Client: A tryptophan on one of the target's helices has several binder side chains gathered around it. The target is a ketosteroid isomerase-like protein from Pseudomonadota, and the design is an 80-residue minibinder.

Target sequence: MPKSKYAAYEAADPYFNLVRGALGDLVDGEHFFDIVADDVVYEVLYDLGWPRVIKGRTGLMAAFKGYVDNIALQSADKLITHETKTGCVIEYEVHGTILATGVKYNNRFCSIIKIENRKITHWRDYMDSHAAWSAMTGKQ

Starting design: GLTEAEQDDLMISILKEIYEEIGFSLMDSFLYVAVLAILVEAKAQGKSLEEMLEAVRKKLGDRISEEMLERFARKVDERQ

Co-folded model of the target and the binder:
Amino acid sequence: MPKSKYAAYEAADPYFNLVRGALGDLVDGEHFFDIVADDVVYEVLYDLGWPRVIKGRTGLMAAFKGYVDNIALQSADKLITHETKTGCVIEYEVHGTILATGVKYNNRFCSIIKIENRKITHWRDYMDSHAAWSAMTGKQ
Amino acid sequence: GLTEAEQDDLMISILKEIYEEIGFSLMDSFLYVAVLAILVEAKAQGKSLEEMLEAVRKKLGDRISEEMLERFARKVDERQ
Repeated sequence: MPKSKYAAYEAADPYFNLVRGALGDLVDGEHFFDIVADDVVYEVLYDLGWPRVIKGRTGLMAAFKGYVDNIALQSADKLITHETKTGCVIEYEVHGTILATGVKYNNRFCSIIKIENRKITHWRDYMDSHAAWSAMTGKQ
Repeated sequence: GLTEAEQDDLMISILKEIYEEIGFSLMDSFLYVAVLAILVEAKAQGKSLEEMLEAVRKKLGDRISEEMLERFARKVDERQ
């Protein structure tokens, strides 16, 4: 079998596969990065000093670069899908370990997703920022 | 000493400076926050710059390059 052109991102597959599966009938693409529009807008609403907006598929791929070096993601689950006029809102959990601290990381996300022409055009993410910060600092 | 919230604000401030200098990486932020947490704790304990560097090396080893470690440590050390 040919390897995915996204092989470097395989560590995030539990998350990527959950999201793509949740959107299955609404989007076209074999991989998470294929179901986003070239000019997608990714909005990051967890205030951990990060930029609020990341533009473009290229920018989104850069944001996820190095996942394998930073998070050992074991699973993603507990999906709830809410249809909207312009796409969907999905709730889900991720479960893993922060490699730098060795700390278990569990979080719940709410992603507000706009879909146009069978691609994600806007993606706004919310999560438990305290859970993320606690895991990242190692302060449980 | 600094409260936990004040330490968090310091770390976020330094992260923003680092992102201005080298660009934003969402996933590398997980490493950078871990590095800053160790450095800020060491400085709060009165440790020298060299002791701060060693604290990170002992816990994180090869996960951070020496160039990046030095960059973070100097920013923490500069803060009074």

Consultant: That is Trp133, met by the binder's Asp8, Met11, Ile12, Leu15 and Val33. The start of binder helix 2 covers another patch, around the target's Trp50 and Ala63 to Ile71. Every structure and effect here is computed, not measured. Each variant is compared with the baseline, the best design so far.

Client: How would Lys16Arg, in binder helix 1, change the interaction?

Consultant: It likely wouldn't change it. Both side chains lie against the target's Gly49. Arginine adds a salt bridge to its Asp47, but with no predicted benefit, so lysine stays.

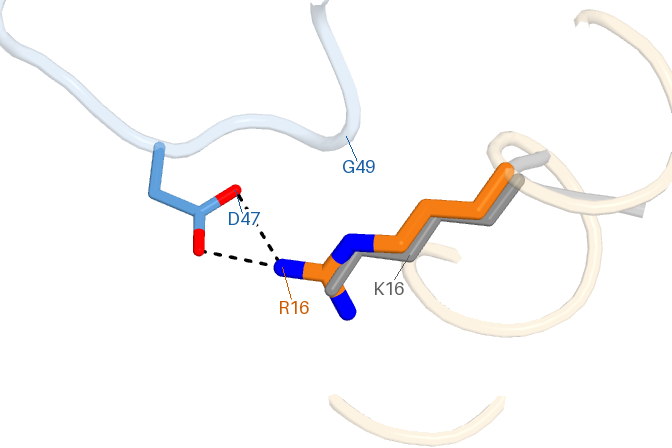
Lys16Arg beside target Asp47 and Gly49, with the old side chain gray, the new one orange and target residues blue. The close-ups each come from a single predicted structure, whose polar contacts are dashed; the text follows the consensus of the predictions, so the two can differ.

Client: Would Gln7Glu outcompete the baseline?

Consultant: Plausibly not; the predictions look evenly matched. Either residue at this helix 1 position only grazes the target's Lys139, and the added negative charge forms no salt bridge.

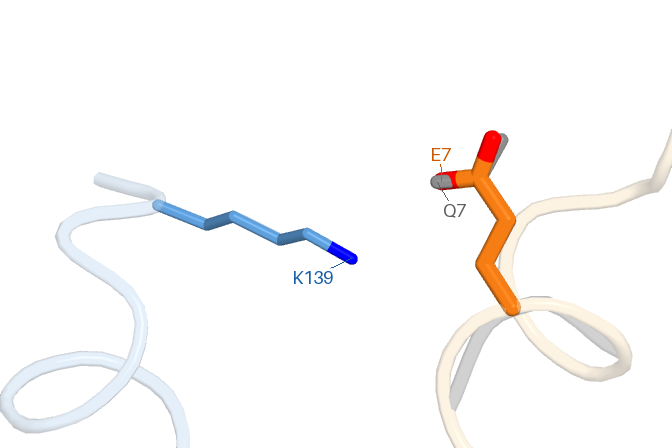
Gln7Glu with target Lys139.

Client: Does Leu26Met bring about stronger binding?

Consultant: Yes, stronger binding is predicted, and Met26 joins the baseline. Leucine, on helix 2, touches the target's Trp50 and Ala63. Methionine keeps both and reaches its Tyr42, though a backbone hydrogen bond to Ala63 drops out. Binder Phe30 also meets target Trp50. The longer, flexible side chain may fit better among these rings.

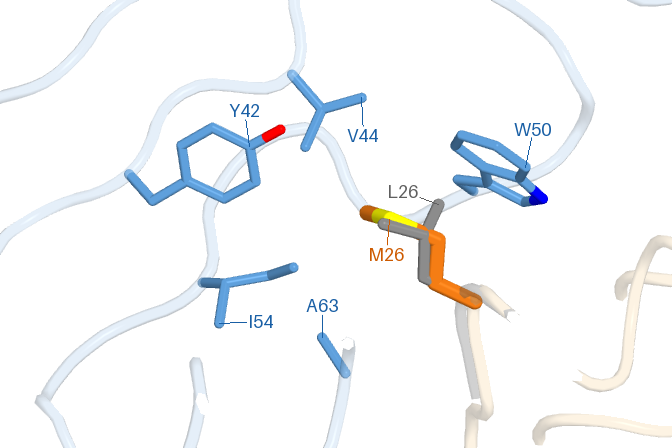
Leu26Met among target Tyr42, Trp50 and Ala63.

Client: Would Met27Ile be expected to raise or lower binding?

Consultant: Raise it, by the prediction, so Ile27 is carried forward. Both residues rest on the target's Phe64 through Tyr67. Isoleucine adds target Ile71, while a backbone hydrogen bond to Asn70 and some packing elsewhere are lost. A compact, branched hydrophobe probably suits this hollow.

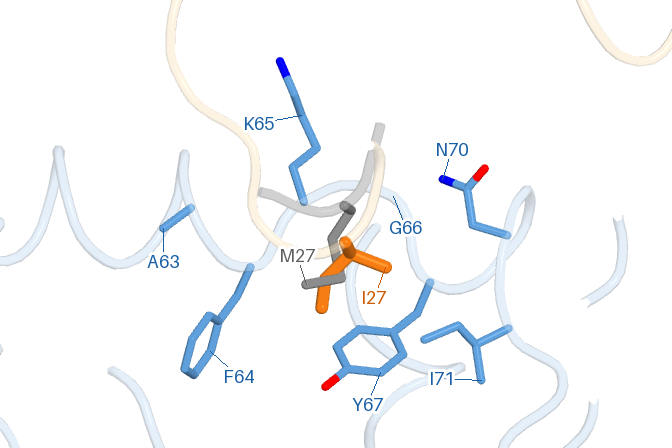
Met27Ile against target Ala63 to Tyr67, Asn70 and Ile71.

Client: Does Ala37Pro enhance binding?

Consultant: No, it reduces predicted binding. Either residue touches the target's Thr137, but proline lacks a backbone NH and may distort helix 2. Despite some new contacts elsewhere, binder Phe24 leaves the target's Trp50, Pro51 and Ile54. Alanine stays.

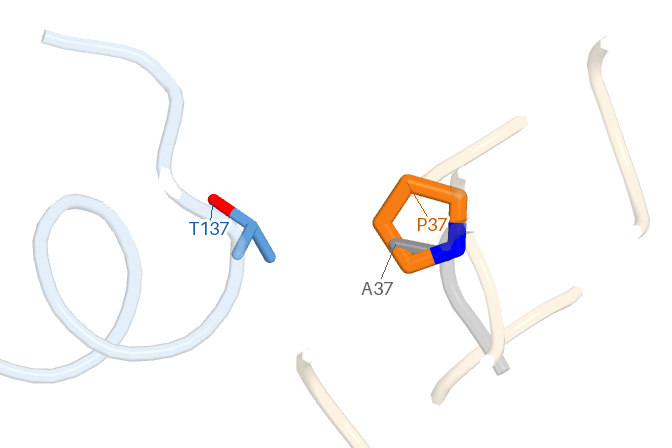
Ala37Pro next to target Thr137.

Client: With Met26 and Ile27 in place, how would Lys16Arg change things?

Consultant: It likely wouldn't. Arginine again keeps the contact with target Gly49 and adds the Asp47 salt bridge. Water may compete enough to leave that pairing worth little.

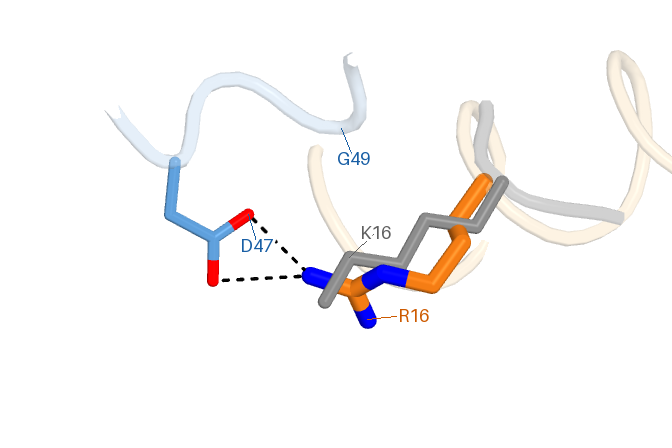
Lys16Arg with target Asp47 and Gly49.

Client: Would the Gln7Lys variant beat the baseline to the target?

Consultant: Plausibly not; they are modelled as about equal. Lysine gives up glutamine's faint contact with target Lys139, which now pairs with binder Glu4. Position 7 seems peripheral, since either charge is tolerated.

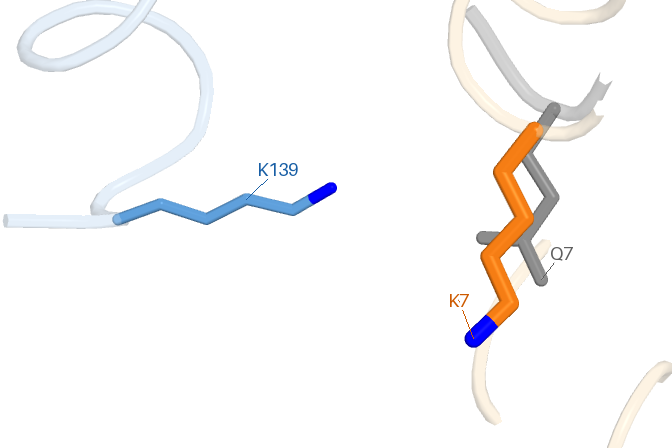
Gln7Lys with target Lys139.

Client: Does Leu31Asn give stronger binding?

Consultant: No, predicted binding weakens. Both residues merely brush the target's Asn70 and Ala100, so their contacts don't explain it. Elsewhere, binder Ile27 loses target Lys65 while other packing appears. Asparagine is polar and a poorer helix former, so it may support helix 2 less well.

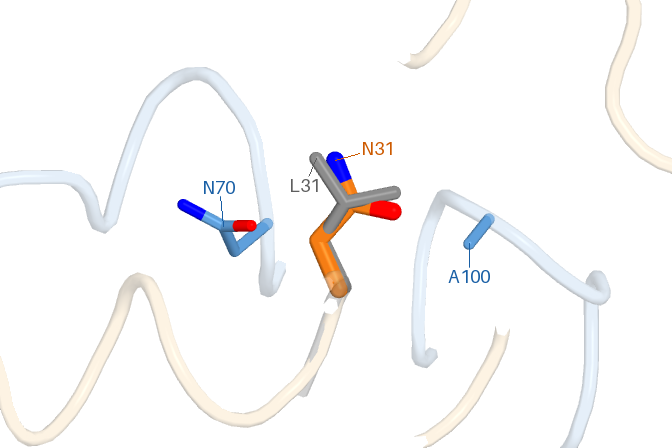
Leu31Asn near target Asn70 and Ala100.

Client: Should Ile12Tyr raise or lower binding?

Consultant: Lower it, and by a large predicted margin. Tyrosine meets the same target residues as isoleucine, Leu48 and Trp133, but its bulky ring may shift how helix 1 sits. Consistent with a shift, binder Met26 trades target Tyr42 for Ala63, though the contacts hardly account for so large a drop.

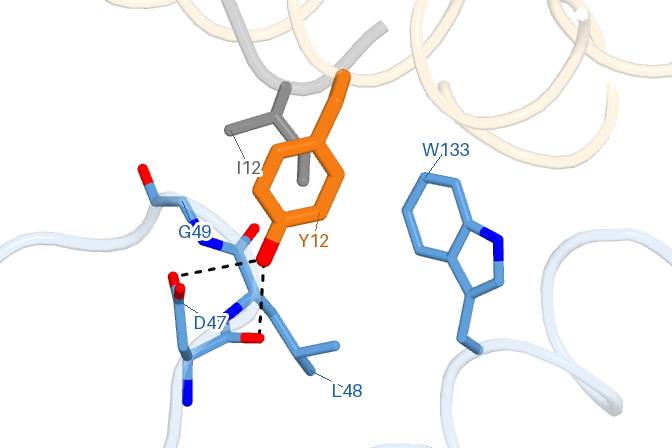
Ile12Tyr with target Leu48 and Trp133.

Client: Does Met26Ile enhance binding?

Consultant: No, modelled binding is reduced. Isoleucine keeps the target's Tyr42, Trp50 and Phe64 and adds packing against Ala63, but misses Val44, which methionine reaches in this baseline. As leucine also trails methionine, length and flexibility appear to matter here.

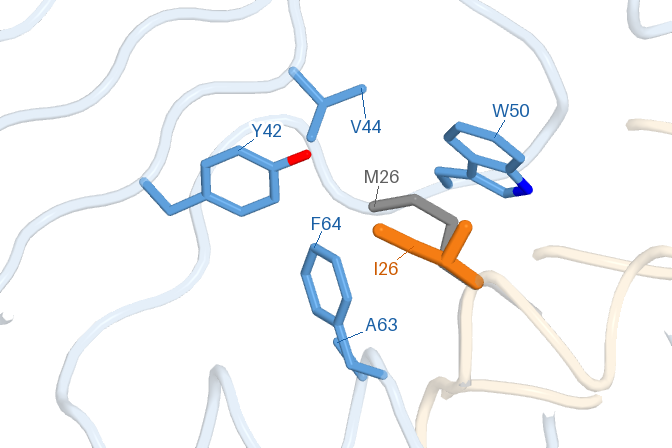
Met26Ile among target Tyr42, Val44, Trp50, Ala63 and Phe64.

Client: How would Phe30Val change the interaction?

Consultant: It is predicted to weaken it. Phenylalanine extends from helix 2 to the target's Ile71, Ile98, Tyr105 and Met136. Valine loses Tyr105 and picks up Asn70, and hydrogen bonds from binder Ala34 and Arg63 to the target's backbone disappear. The smaller side chain probably underfills this hydrophobic patch.

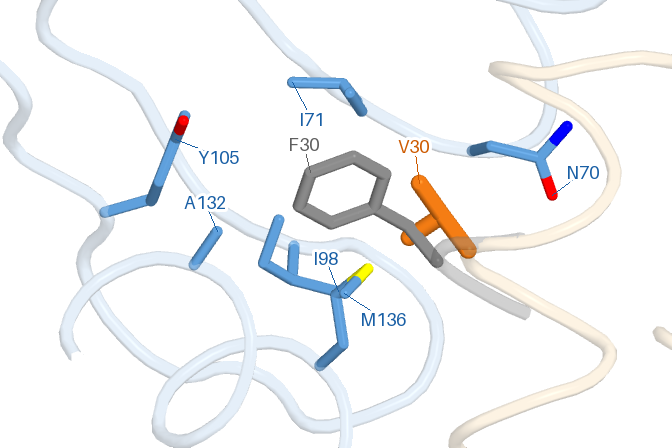
Phe30Val with target Asn70, Ile71, Ile98, Tyr105 and Met136.

Client: Would Tyr19Arg outcompete the baseline?

Consultant: Yes, the prediction is that it would, and Arg19 is kept. Tyrosine, on helix 1, only skims the target's Gly49 and Trp50. Arginine hydrogen-bonds to the Gly49 backbone and lies along Trp50 and Pro51, a plausible fit for a long chain tipped with donors. Binder Glu4 and Lys16 gain salt bridges to target Lys139 and Asp47 respectively, while binder Phe24 loses its packing.

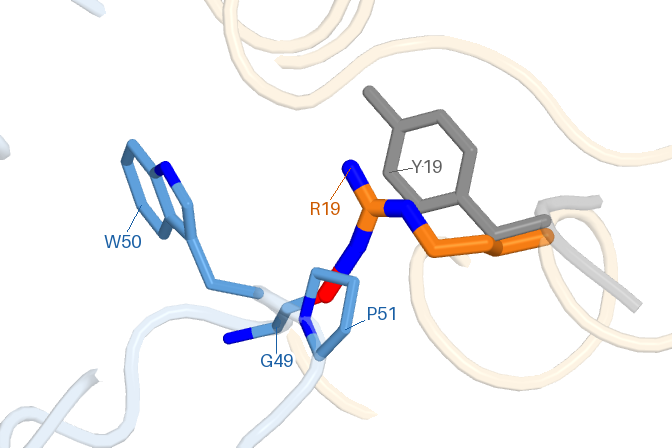
Tyr19Arg beside target Gly49, Trp50 and Pro51.

Client: Does Arg19Asp bring about stronger binding?

Consultant: No, predicted binding weakens sharply. Aspartate forms a salt bridge with the target's Arg52 but gives up arginine's contacts, and the bridges from binder Glu4 and Lys16 go too. A short carboxylate cannot donate to a backbone carbonyl or offer much packing, which may explain the loss.

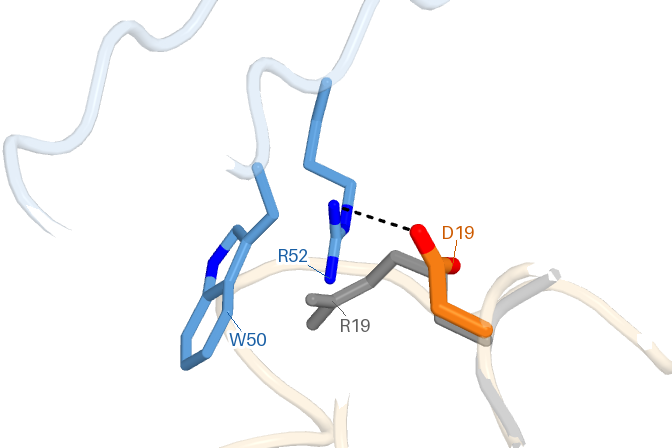
Arg19Asp with target Trp50 and Arg52, the old binder overlaid on the new pose.

Client: Alongside Arg19, would Lys16Arg raise or lower binding?

Consultant: Neither; binding is expected to stay about the same. Lysine already pairs with target Asp47 and touches Gly49 here, and arginine repeats both contacts. Lys16 remains.

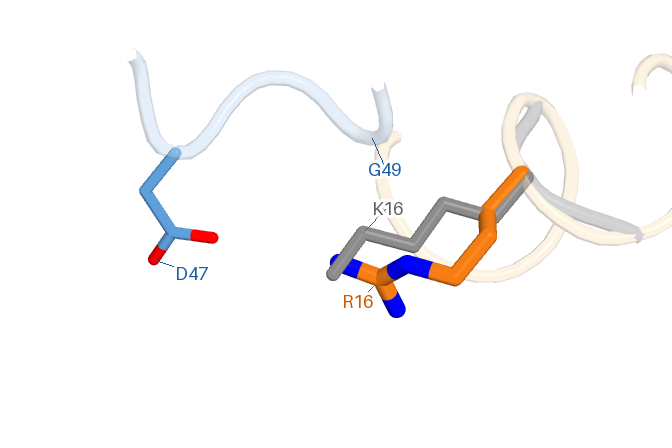
Lys16Arg near target Asp47 and Gly49.

Client: Does Asp28Glu enhance binding?

Consultant: No, computed binding is essentially unaltered. Aspartate, on helix 2, hydrogen-bonds to the target's Asn70, whereas the longer glutamate only grazes Asn70 and Lys65. That bond appears dispensable, though the baseline keeps Asp28.

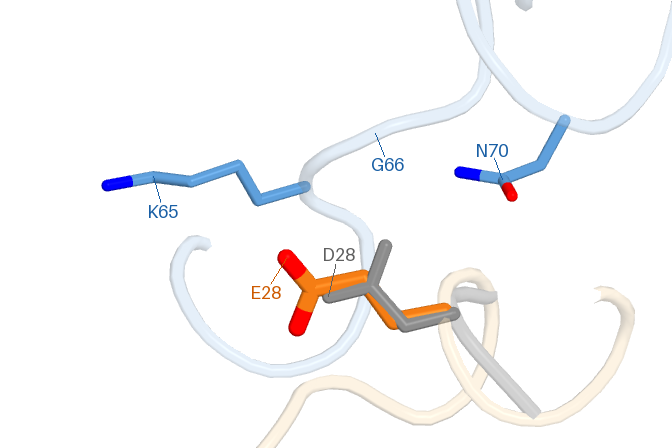
Asp28Glu with target Lys65, Gly66 and Asn70.

Client: How would Ile27Thr change the interaction?

Consultant: It would weaken it greatly, by the prediction. Threonine keeps the target's Phe64 and Tyr67 and gains hydrogen bonds involving backbone atoms with Ala63, Lys65 and Asn70. But it loses packing against Lys65, Gly66, Asn70 and Ile71, and binder Met26 loses target Tyr42. Threonine is branched too, so isoleucine's nonpolar bulk seems to matter along with its shape.

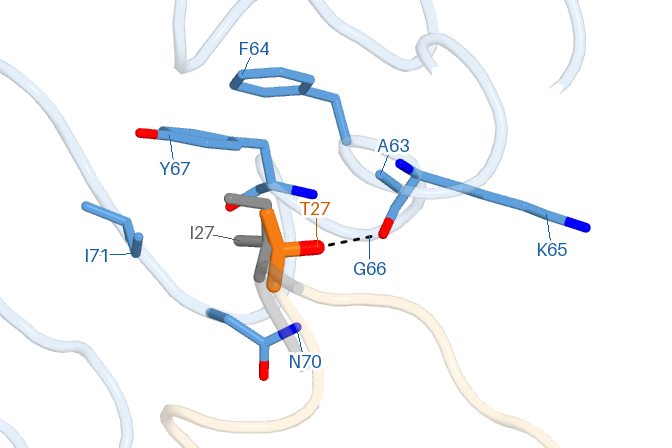
Ile27Thr against target Ala63 to Tyr67, Asn70 and Ile71.

Client: Which design comes out best overall?

Consultant: The one carrying Leu26Met, Met27Ile and Tyr19Arg. It is predicted to be far better than the start, with a confidently modelled interface.

Final design: GLTEAEQDDLMISILKEIREEIGFSMIDSFLYVAVLAILVEAKAQGKSLEEMLEAVRKKLGDRISEEMLERFARKVDERQ

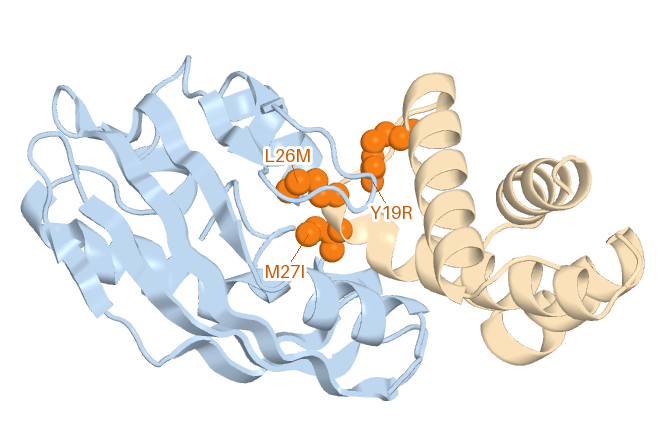
The whole final complex, with the target pale blue, the binder pale orange and side chains that differ from the start as orange spheres.

Client: What does this target want from a binder?

Consultant: The predictions favor closely fitted hydrophobic side chains on binder helix 2: a long, flexible methionine at 26 against target Tyr42 and Trp50, a branched isoleucine at 27 between target Phe64 and Ile71, and a large phenylalanine at 30 reaching target Tyr105. On helix 1, they favor isoleucine at 12 against target Leu48 and Trp133, and arginine at 19 to engage the target's Gly49 to Pro51 loop. Binder Asp8, Met11 and Val33 also cover Trp133, though no variant tests them.

They disfavor tyrosine's bulk at binder position 12, a short acid at 19, branching at 26, a small polar residue at 27, shrinking 30, and poor helix formers at 31 or 37. The mutations at 7, 16 and 28 make little difference, and an extra salt bridge or hydrogen bond does not by itself promise better predicted binding.